Biochemist: What is the starting design, and how does it sit on the target, a DUF4177 domain-containing protein from Cyanophyceae?

The target sequence is MAIFQYQILVGKNEPNAVVWFLNGNQVGADLLQILNDLGSQGWEVVGIGDIGFDSRSEIVLKKTI

The starting minibinder is MSMKEKLIRLMELVIAEDVEGLRKFAKEQGITRDNMRDYFRLLARLIGNANEAATVILSAFSFLRKGTITKKDKELMKKVLKKLKELN

The predicted pose of the binder on its target:
């Protein structure tokens, strides 16, 4: 039985950067570094989009346990 | 025009910081937020790196919306564009 977990990174526009949040916690503005750090923990990007109101960016990550 | 050719041109316009040219191109080619995920999936497959593909696509769409791109994201886009142009 395969078990999956999902997480969503949400990007908020700030005056000087897009600031990314994971589960409501700020994780930084360097998206490539954030994704590579999550990748080292087993998270893979499976989707990107702008599915929220306010034109926020969203990144869906999946981890197989 | 193929999706690969559209990706190349999109990245060229972002690197040139030509926001008006990019907005016109996106309108003409039907590149929208609704199909952004299709461009992500293609780029990720072509360069073999989903993290770079996500960063490039999201920075390009942010540039399309805001007219700004960070120096770091622009340099990544140049690197990815070079990889993409080297494919047959």
């Amino acid at each position: 039985m395969a078990i999956f977990q999902y997480q969503i990174l949400v990007g908020k526009n700030e005056p000087n950067a897009v600031v990314w949040f994971l589960n409501g916690n700020q994780v930084g503005a360097d998206l490539l570094q954030i994704l590579n750090d999550l990748g080292s923990q087993g998270w893979e990007v499976v989707g990107i989009g702008d599915i929220g109101f306010d034109s926020r960016s969203e990144i869906v990550l999946k981890k197989t346990i | 025009m193929s999706m690969k050719e559209k990706l190349i041109r999109l990245m060229e316009l972002v690197i040139a910081e030509d926001v008006e040219g990019l907005r016109k191109f996106a309108k003409e080619q039907g590149i929208t937020r609704d199909n952004m995920r299709d461009y992500f999936r293609l780029l990720a497959r072509l360069i073999g790196n989903a993290n770079e593909a996500a960063t490039v696509i999201l920075s390009a769409f942010s540039f399309l919306r805001k007219g700004t791109i960070t120096k770091k994201d622009k340099e990544l886009m140049k690197k990815v564009l070079k990889k993409l142009k080297e494919l047959n």

Structural biologist: All structures and binding effects here are computed, not measured. The binder's M36 and F40 in helix 3, and I57 and L58 in helix 4, gather around I48 on a target strand. N51 hydrogen-bonds to the target helix at L35 and N36, and L76 rests against its L32. Binder R33 and K72 form salt bridges with target D50 and D30.

Biochemist: The first candidate has I57->W and R65->L. I57 lies against target I48, while R65 brushes target N13 and S55. What happens?

Structural biologist: It is a poorer predicted binder, so the starting design remains the parent sequence. W57 only grazes target I48 and I51, and L65 grazes N13 and G52. Binder L58 trades target I48 for I51, suggesting disturbed packing.

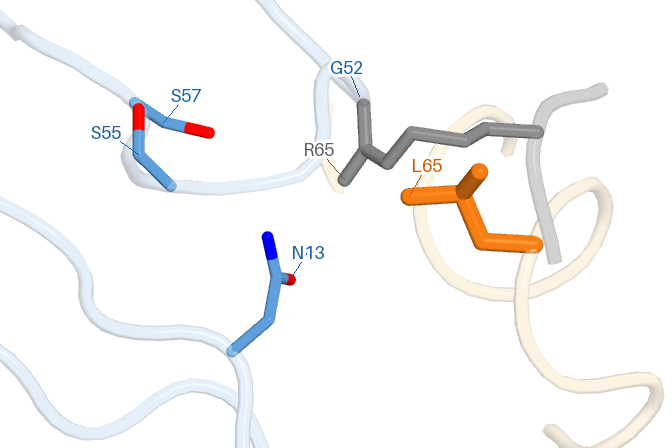
R65->L near target N13, G52, S55 and S57, with the old side chain gray, the new one orange and target residues blue. Throughout, dashed lines are the polar contacts of just the one model drawn; some don't hold up in repeat predictions, and the text doesn't count them.

Biochemist: What about K66->H and L76->G? K66 hydrogen-bonds to target N13, and L76 covers target L32.

Structural biologist: Predicted binding is far poorer, with no reliable placement of the binder. Glycine removes a hydrophobic side chain and may loosen helix 5, though either mutation could be responsible.

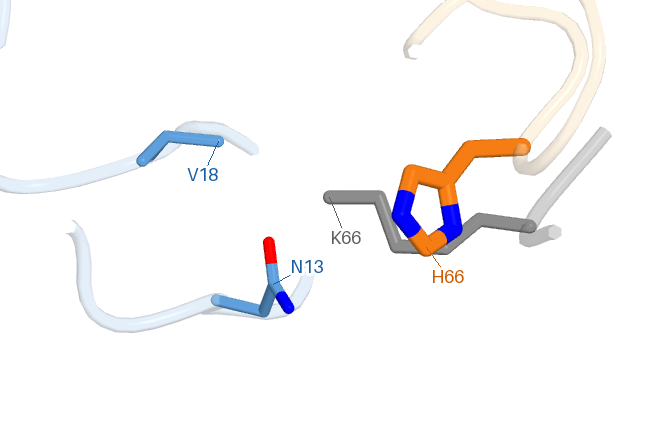
K66->H beside target N13 and V18.

Biochemist: And M36->Q with E52->Q? M36 contacts target I48 and G49, and E52 skims target L32.

Structural biologist: The prediction is about level, so the parent sequence stays. Q36 still reaches target I48. Binder N51 loses its bond to target N36 but finds the W43 backbone, which may compensate.

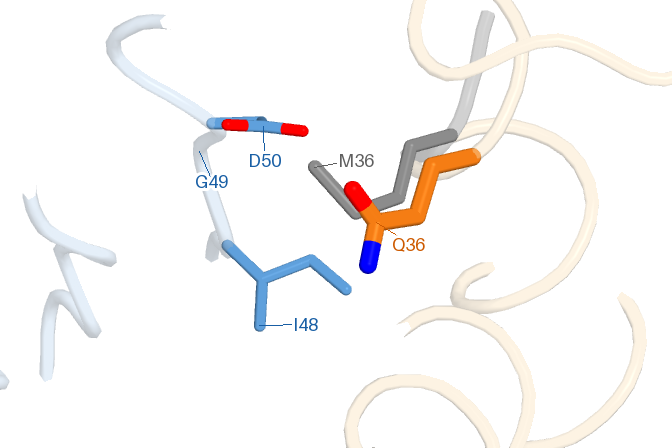
M36->Q beside target I48, G49 and D50.

Biochemist: Suppose that methionine changes by M36->R, alongside A50->K, where alanine has no stable contact.

Structural biologist: That gives a better predicted binder, and both mutations enter the parent sequence. R36 forms a salt bridge with target D50 and hydrogen-bonds to S57 and the G49 backbone. K50 pairs with target E44 and leans on V45. Complementing the target's acidic residues plausibly helps, but neither mutation is isolated.

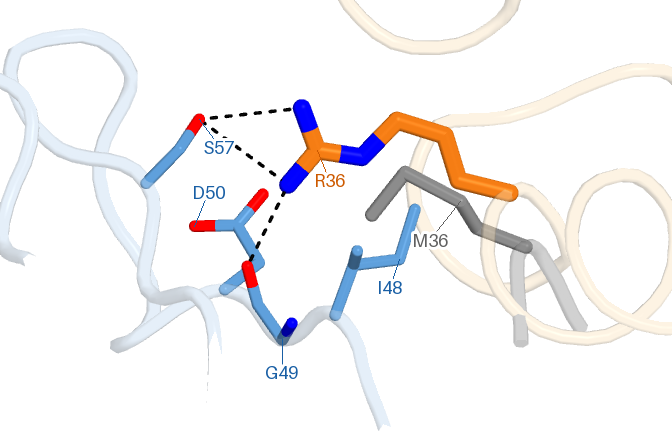
M36->R among target I48, G49, D50 and S57.

Biochemist: Next are S62->H, K66->N and T68->V. S62 grazes target V18, K66 bonds to the target's E14 backbone, and loop residue T68 has no regular partner.

Structural biologist: This candidate is a better predicted binder, and all three carry forward. H62 hydrogen-bonds to target N13 and the E14 backbone while resting on A17 and V18. N66 meets target P15, and V68 meets N16. The gain probably comes from covering this strand and loop together, with histidine offering both a flat ring and polar nitrogens.

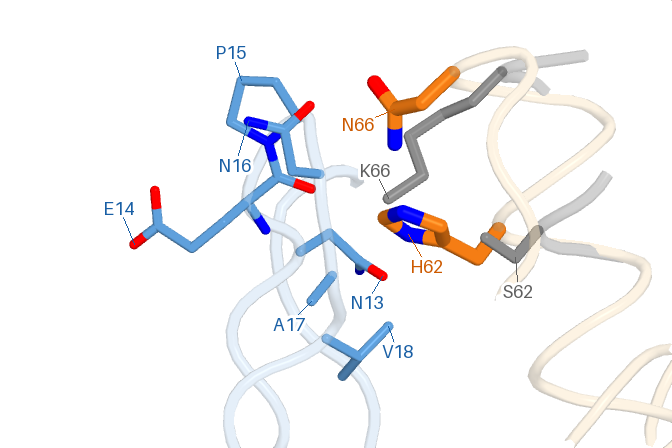
S62->H and K66->N along target N13 through V18.

Biochemist: How do R37->V and L58->Q fare? R37 lightly touches target I48, G49 and D50, while L58 nestles among target W20, L31, I48 and I59.

Structural biologist: They make a far poorer predicted binder, without a dependable docked structure. A polar amide in that hydrophobic pocket is the likelier cause.

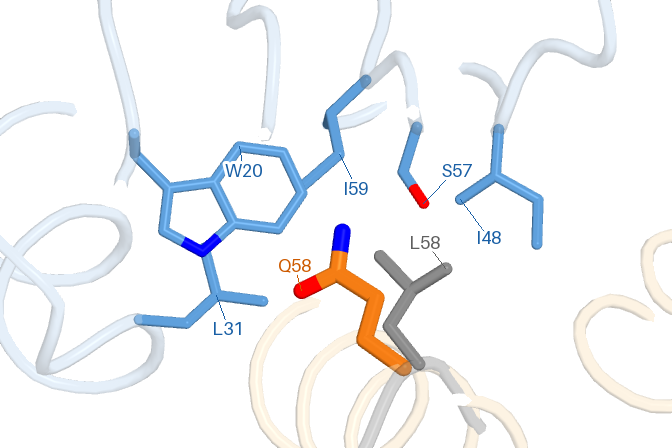
L58->Q overlaid on the parent's pose, with target W20, L31, I48, S57 and I59.

Biochemist: What of D34->K and K50->R? D34 sits near the like-charged target D50, and K50 engages target E44 and V45.

Structural biologist: Predicted binding hardly moves, and neither is kept. R50 retains the salt bridge and adds a bond to the target's V45 backbone, while K34 just reaches target D50. These favorable-looking contacts bring no evident gain.

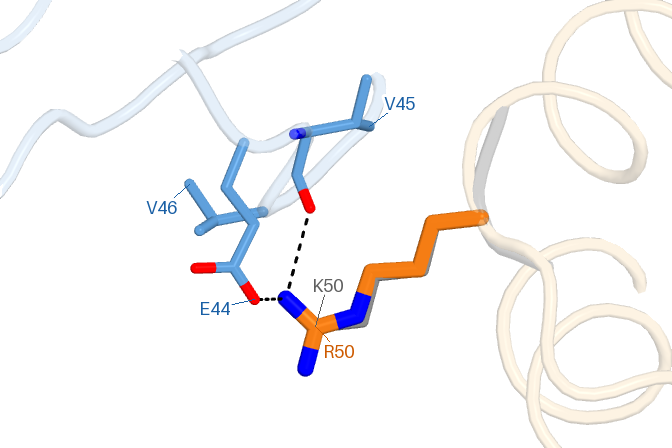
K50->R beside target E44, V45 and V46.

Biochemist: Take T55->H and R65->K. T55 rests on target L31 and L32, and R65 now lies against target D54, bonding to its backbone.

Structural biologist: The result is a much poorer predicted binder. H55 keeps both leucine contacts and bonds to the target's L32 backbone, and K65 keeps its backbone bond. However, binder L58 loses target L31, and H62 loses its bond to target N13. The larger ring at 55 may displace helix 4, though the shorter lysine could also matter.

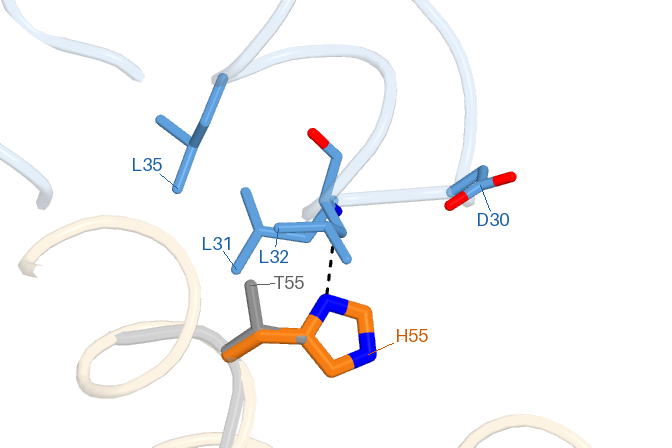
T55->H beside target D30, L31, L32 and L35.

Biochemist: And K50->L with H62->S? These replace the partners of target E44 and V45, and of the stretch from N13 to V18.

Structural biologist: Predicted binding falls sharply. L50 touches target E44 but cannot pair with its charge, and S62 merely brushes V18. Losing histidine's coverage, putting leucine against a carboxylate, or both could explain it.

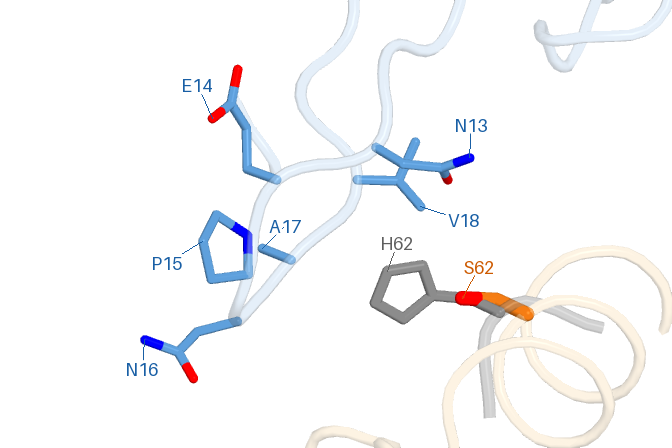
H62->S along target N13 through V18.

Biochemist: What do N51->F and A54->Y do? N51 bonds to target N36 and the L35 backbone, and A54 skims target L31, L35 and I48.

Structural biologist: They yield a far poorer predicted binder whose position is uncertain. Phenylalanine cannot make asparagine's hydrogen bonds, and two added rings probably crowd the interface.

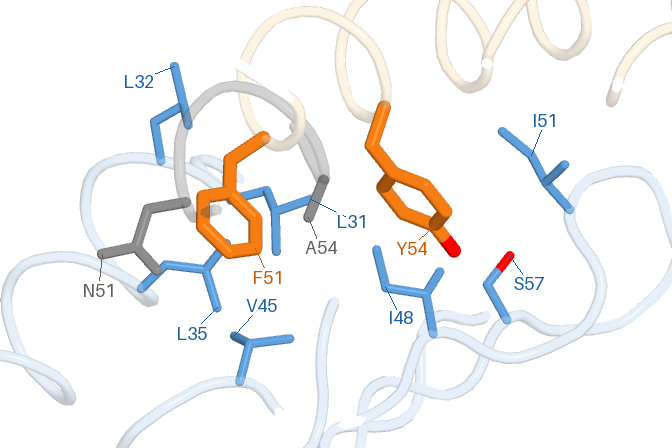
A54->Y and N51->F near target L31, L32, L35, V45 and I48.

Biochemist: Consider R33->K, A54->G and L58->H. R33 pairs with target D50, touches D54 and bonds to the F53 and R56 backbones. A54 borders the pocket that L58 fills.

Structural biologist: This is a much poorer predicted binder, with no trustworthy arrangement. Histidine may be too polar for the pocket, glycine may weaken the helix, and lysine offers fewer hydrogen-bond donors. Their effects cannot be separated.

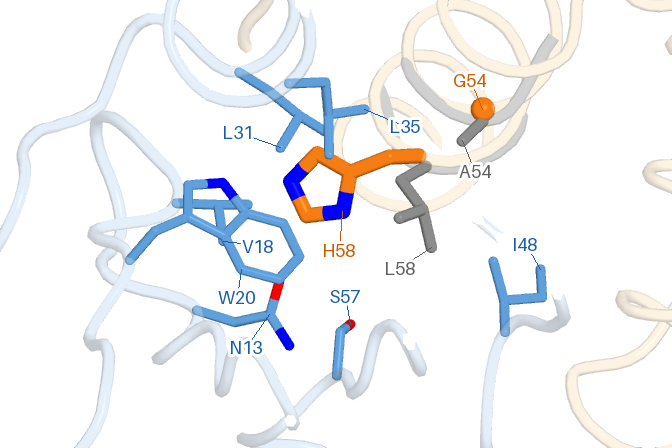
L58->H and A54->G overlaid on the parent's pose, near target V18, W20, L31, L35 and I48.

Biochemist: How about R37->N and N51->V? R37 grazes target I48 through D50, and N51 bonds to the target helix.

Structural biologist: The candidate is predicted to bind far more poorly. N37 contacts target I48 and bonds to its backbone. V51 still touches target L35 but makes no hydrogen bonds, which suggests that asparagine's amide matters here.

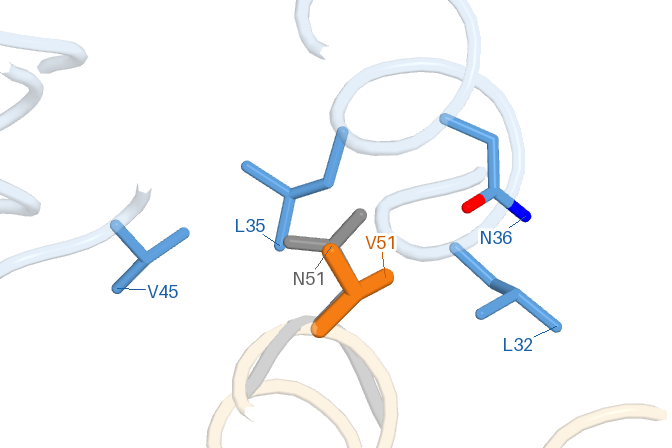
N51->V beside target L32, L35, N36 and V45.

Biochemist: And I57->R with L58->Y? I57 now only skims target I48, next to L58 in its pocket.

Structural biologist: A far poorer predicted binder results, and no convincing complex emerges. A charge and a bulky phenol probably both suit this hydrophobic patch badly.

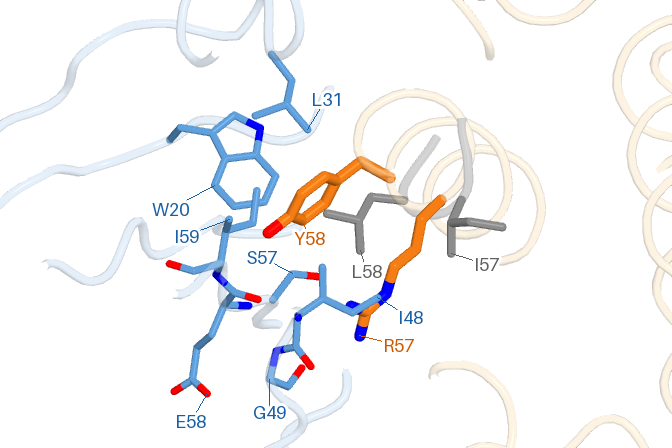
L58->Y and I57->R overlaid on the parent's pose, near target W20, L31, I48 and I59.

Biochemist: What happens with R36->A and K50->A? R36 touches target I48 and bonds to G49 and S57, while K50 pairs with target E44.

Structural biologist: It is about as good a predicted binder, and the parent sequence stands. A36 contacts target I51, and A50 grazes V45. The polar contacts at 36 and 50 therefore seem dispensable in this background, despite the earlier gain. The contacts don't explain why.

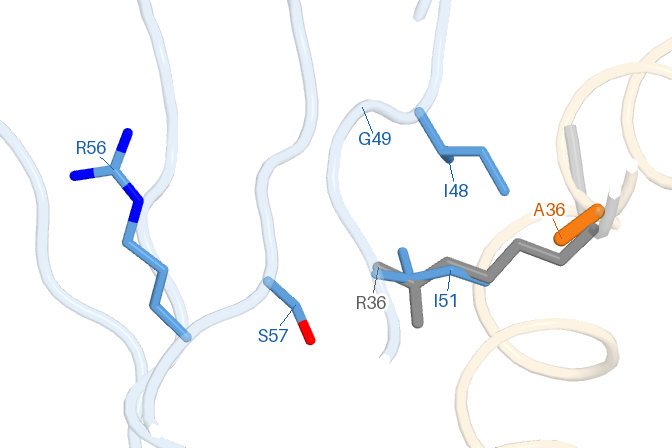
R36->A near target I48, G49, I51, R56 and S57.

Biochemist: Then R36->K at the same site, with D38->E, where aspartate has no lasting contact?

Structural biologist: Predicted binding is essentially unchanged, and neither is adopted. K36 keeps target I48 without the hydrogen bonds, and E38 stays unengaged. Position 36 appears tolerant.

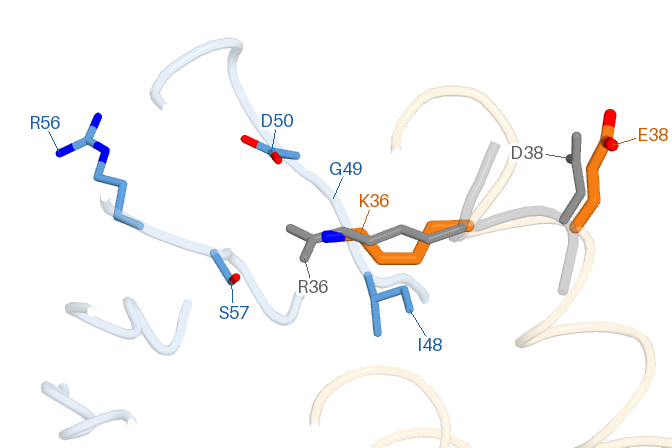
R36->K and D38->E with target I48, G49, D50, R56 and S57.

Biochemist: What about F40->I and R65->A? F40 spans target V45, G47 and I48, and R65 holds target D54.

Structural biologist: Together they make a far poorer predicted binder. I40 reaches only target I48, and A65 has no consistent partner. A flat ring probably covers that strand better than a branched side chain, though losing arginine may contribute.

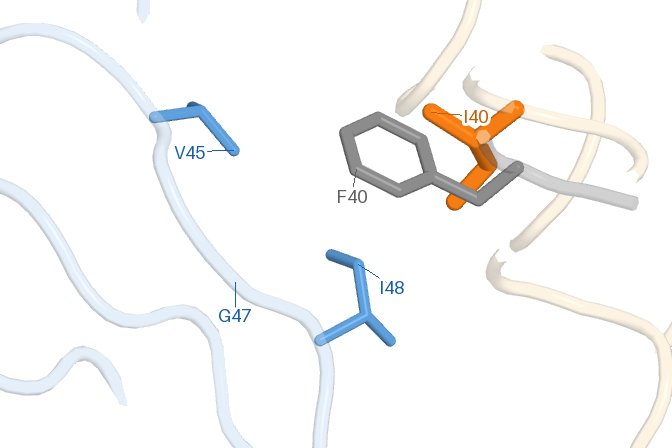
F40->I over target V45, G47 and I48.

Biochemist: And R37->H with F40->Q, replacing the light touch near target D50 and that same ring?

Structural biologist: Predicted binding is much poorer, and the binder cannot be placed with confidence. Glutamine is probably a poor cover for the target's hydrophobic V45 and I48, but it is not tested alone.

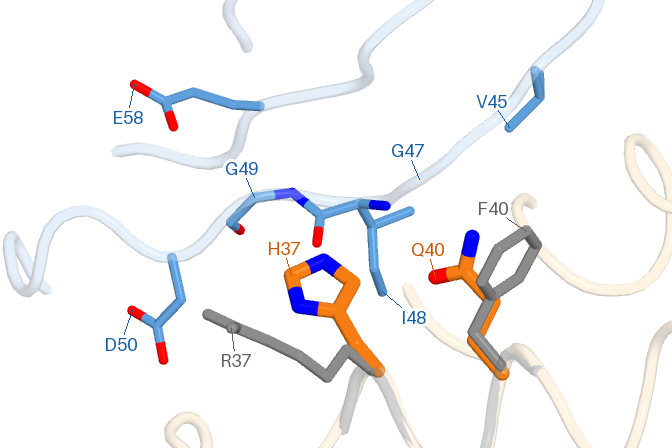
F40->Q and R37->H overlaid on the parent's pose, near target V45, G47, I48 and D50.

Biochemist: Now D34->K comes with T70->S. D34 is still near target D50, and loop residue T70 makes no steady contact.

Structural biologist: This is a better predicted binder and becomes the parent sequence. K34 only brushes target D50, S70 has no stable partner, and binder K50 settles against target E44. Relief of charge repulsion is plausible, but D34->K gives no gain alongside K50->R, so it cannot take sole credit.

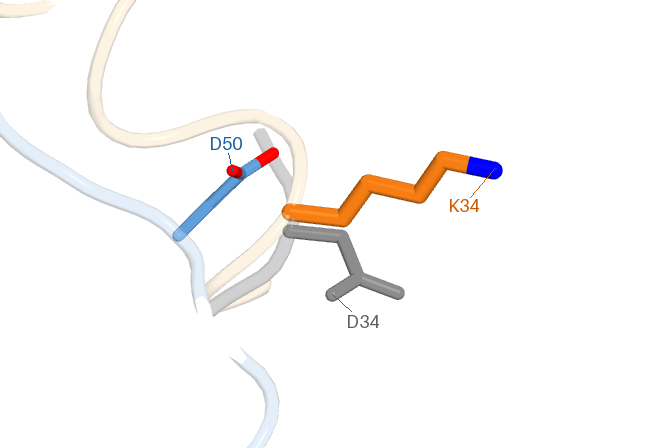
D34->K near target D50.

Biochemist: What of R37->F, T55->W and K72->M? R37 now forms a salt bridge with target D50, T55 lies on target L31 and L32, and K72 pairs with target D30.

Structural biologist: That candidate is a far poorer predicted binder, lacking a reliable pose. Neither salt bridge can form, and tryptophan may be too large at 55, as histidine may be.

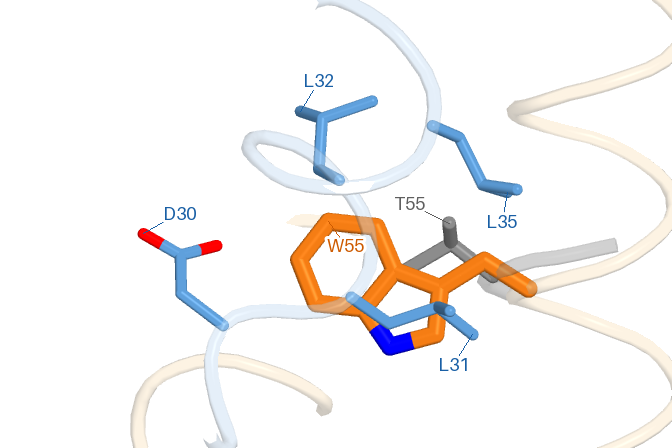
T55->W beside target D30, L31, L32 and L35.

Biochemist: Which design is best overall?

Structural biologist: The one carrying D34->K, M36->R, A50->K, S62->H, K66->N, T68->V and T70->S, a far better predicted binder than the start, with a confidently modelled interface.

Its sequence is MSMKEKLIRLMELVIAEDVEGLRKFAKEQGITRKNRRDYFRLLARLIGNKNEAATVILSAFHFLRNGVISKKDKELMKKVLKKLKELN

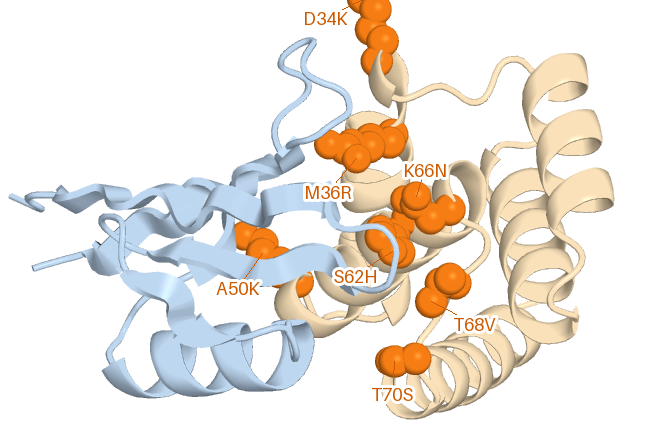
The final complex, with the target pale blue, the binder pale orange and side chains that differ from the start as orange spheres.

Biochemist: So what does this target want from a binder?

Structural biologist: Since the mutations come in groups, each position's role is an inference. The predictions favor a hydrophobic center, with leucine at 58 among target W20, L31, I48 and I59, and phenylalanine at 40 over target V45 and I48. Against the target helix, they favor hydrogen-bonding N51, compact A54 and T55, and hydrophobic L76.

Around that center, they favor H62, N66 and V68 covering the target from N13 to V18. They also favor basic residues facing the target's acids: binder R33 and R65 at D54, R37 at D50, and K72 at D30. Binder positions 36 and 50 are more forgiving, accepting alanine together once the target loop is covered.

The predictions argue against polar replacements at 40 or 58, bulky rings at 51, 54 or 55, glycine in the contacting helices, and shortening R65.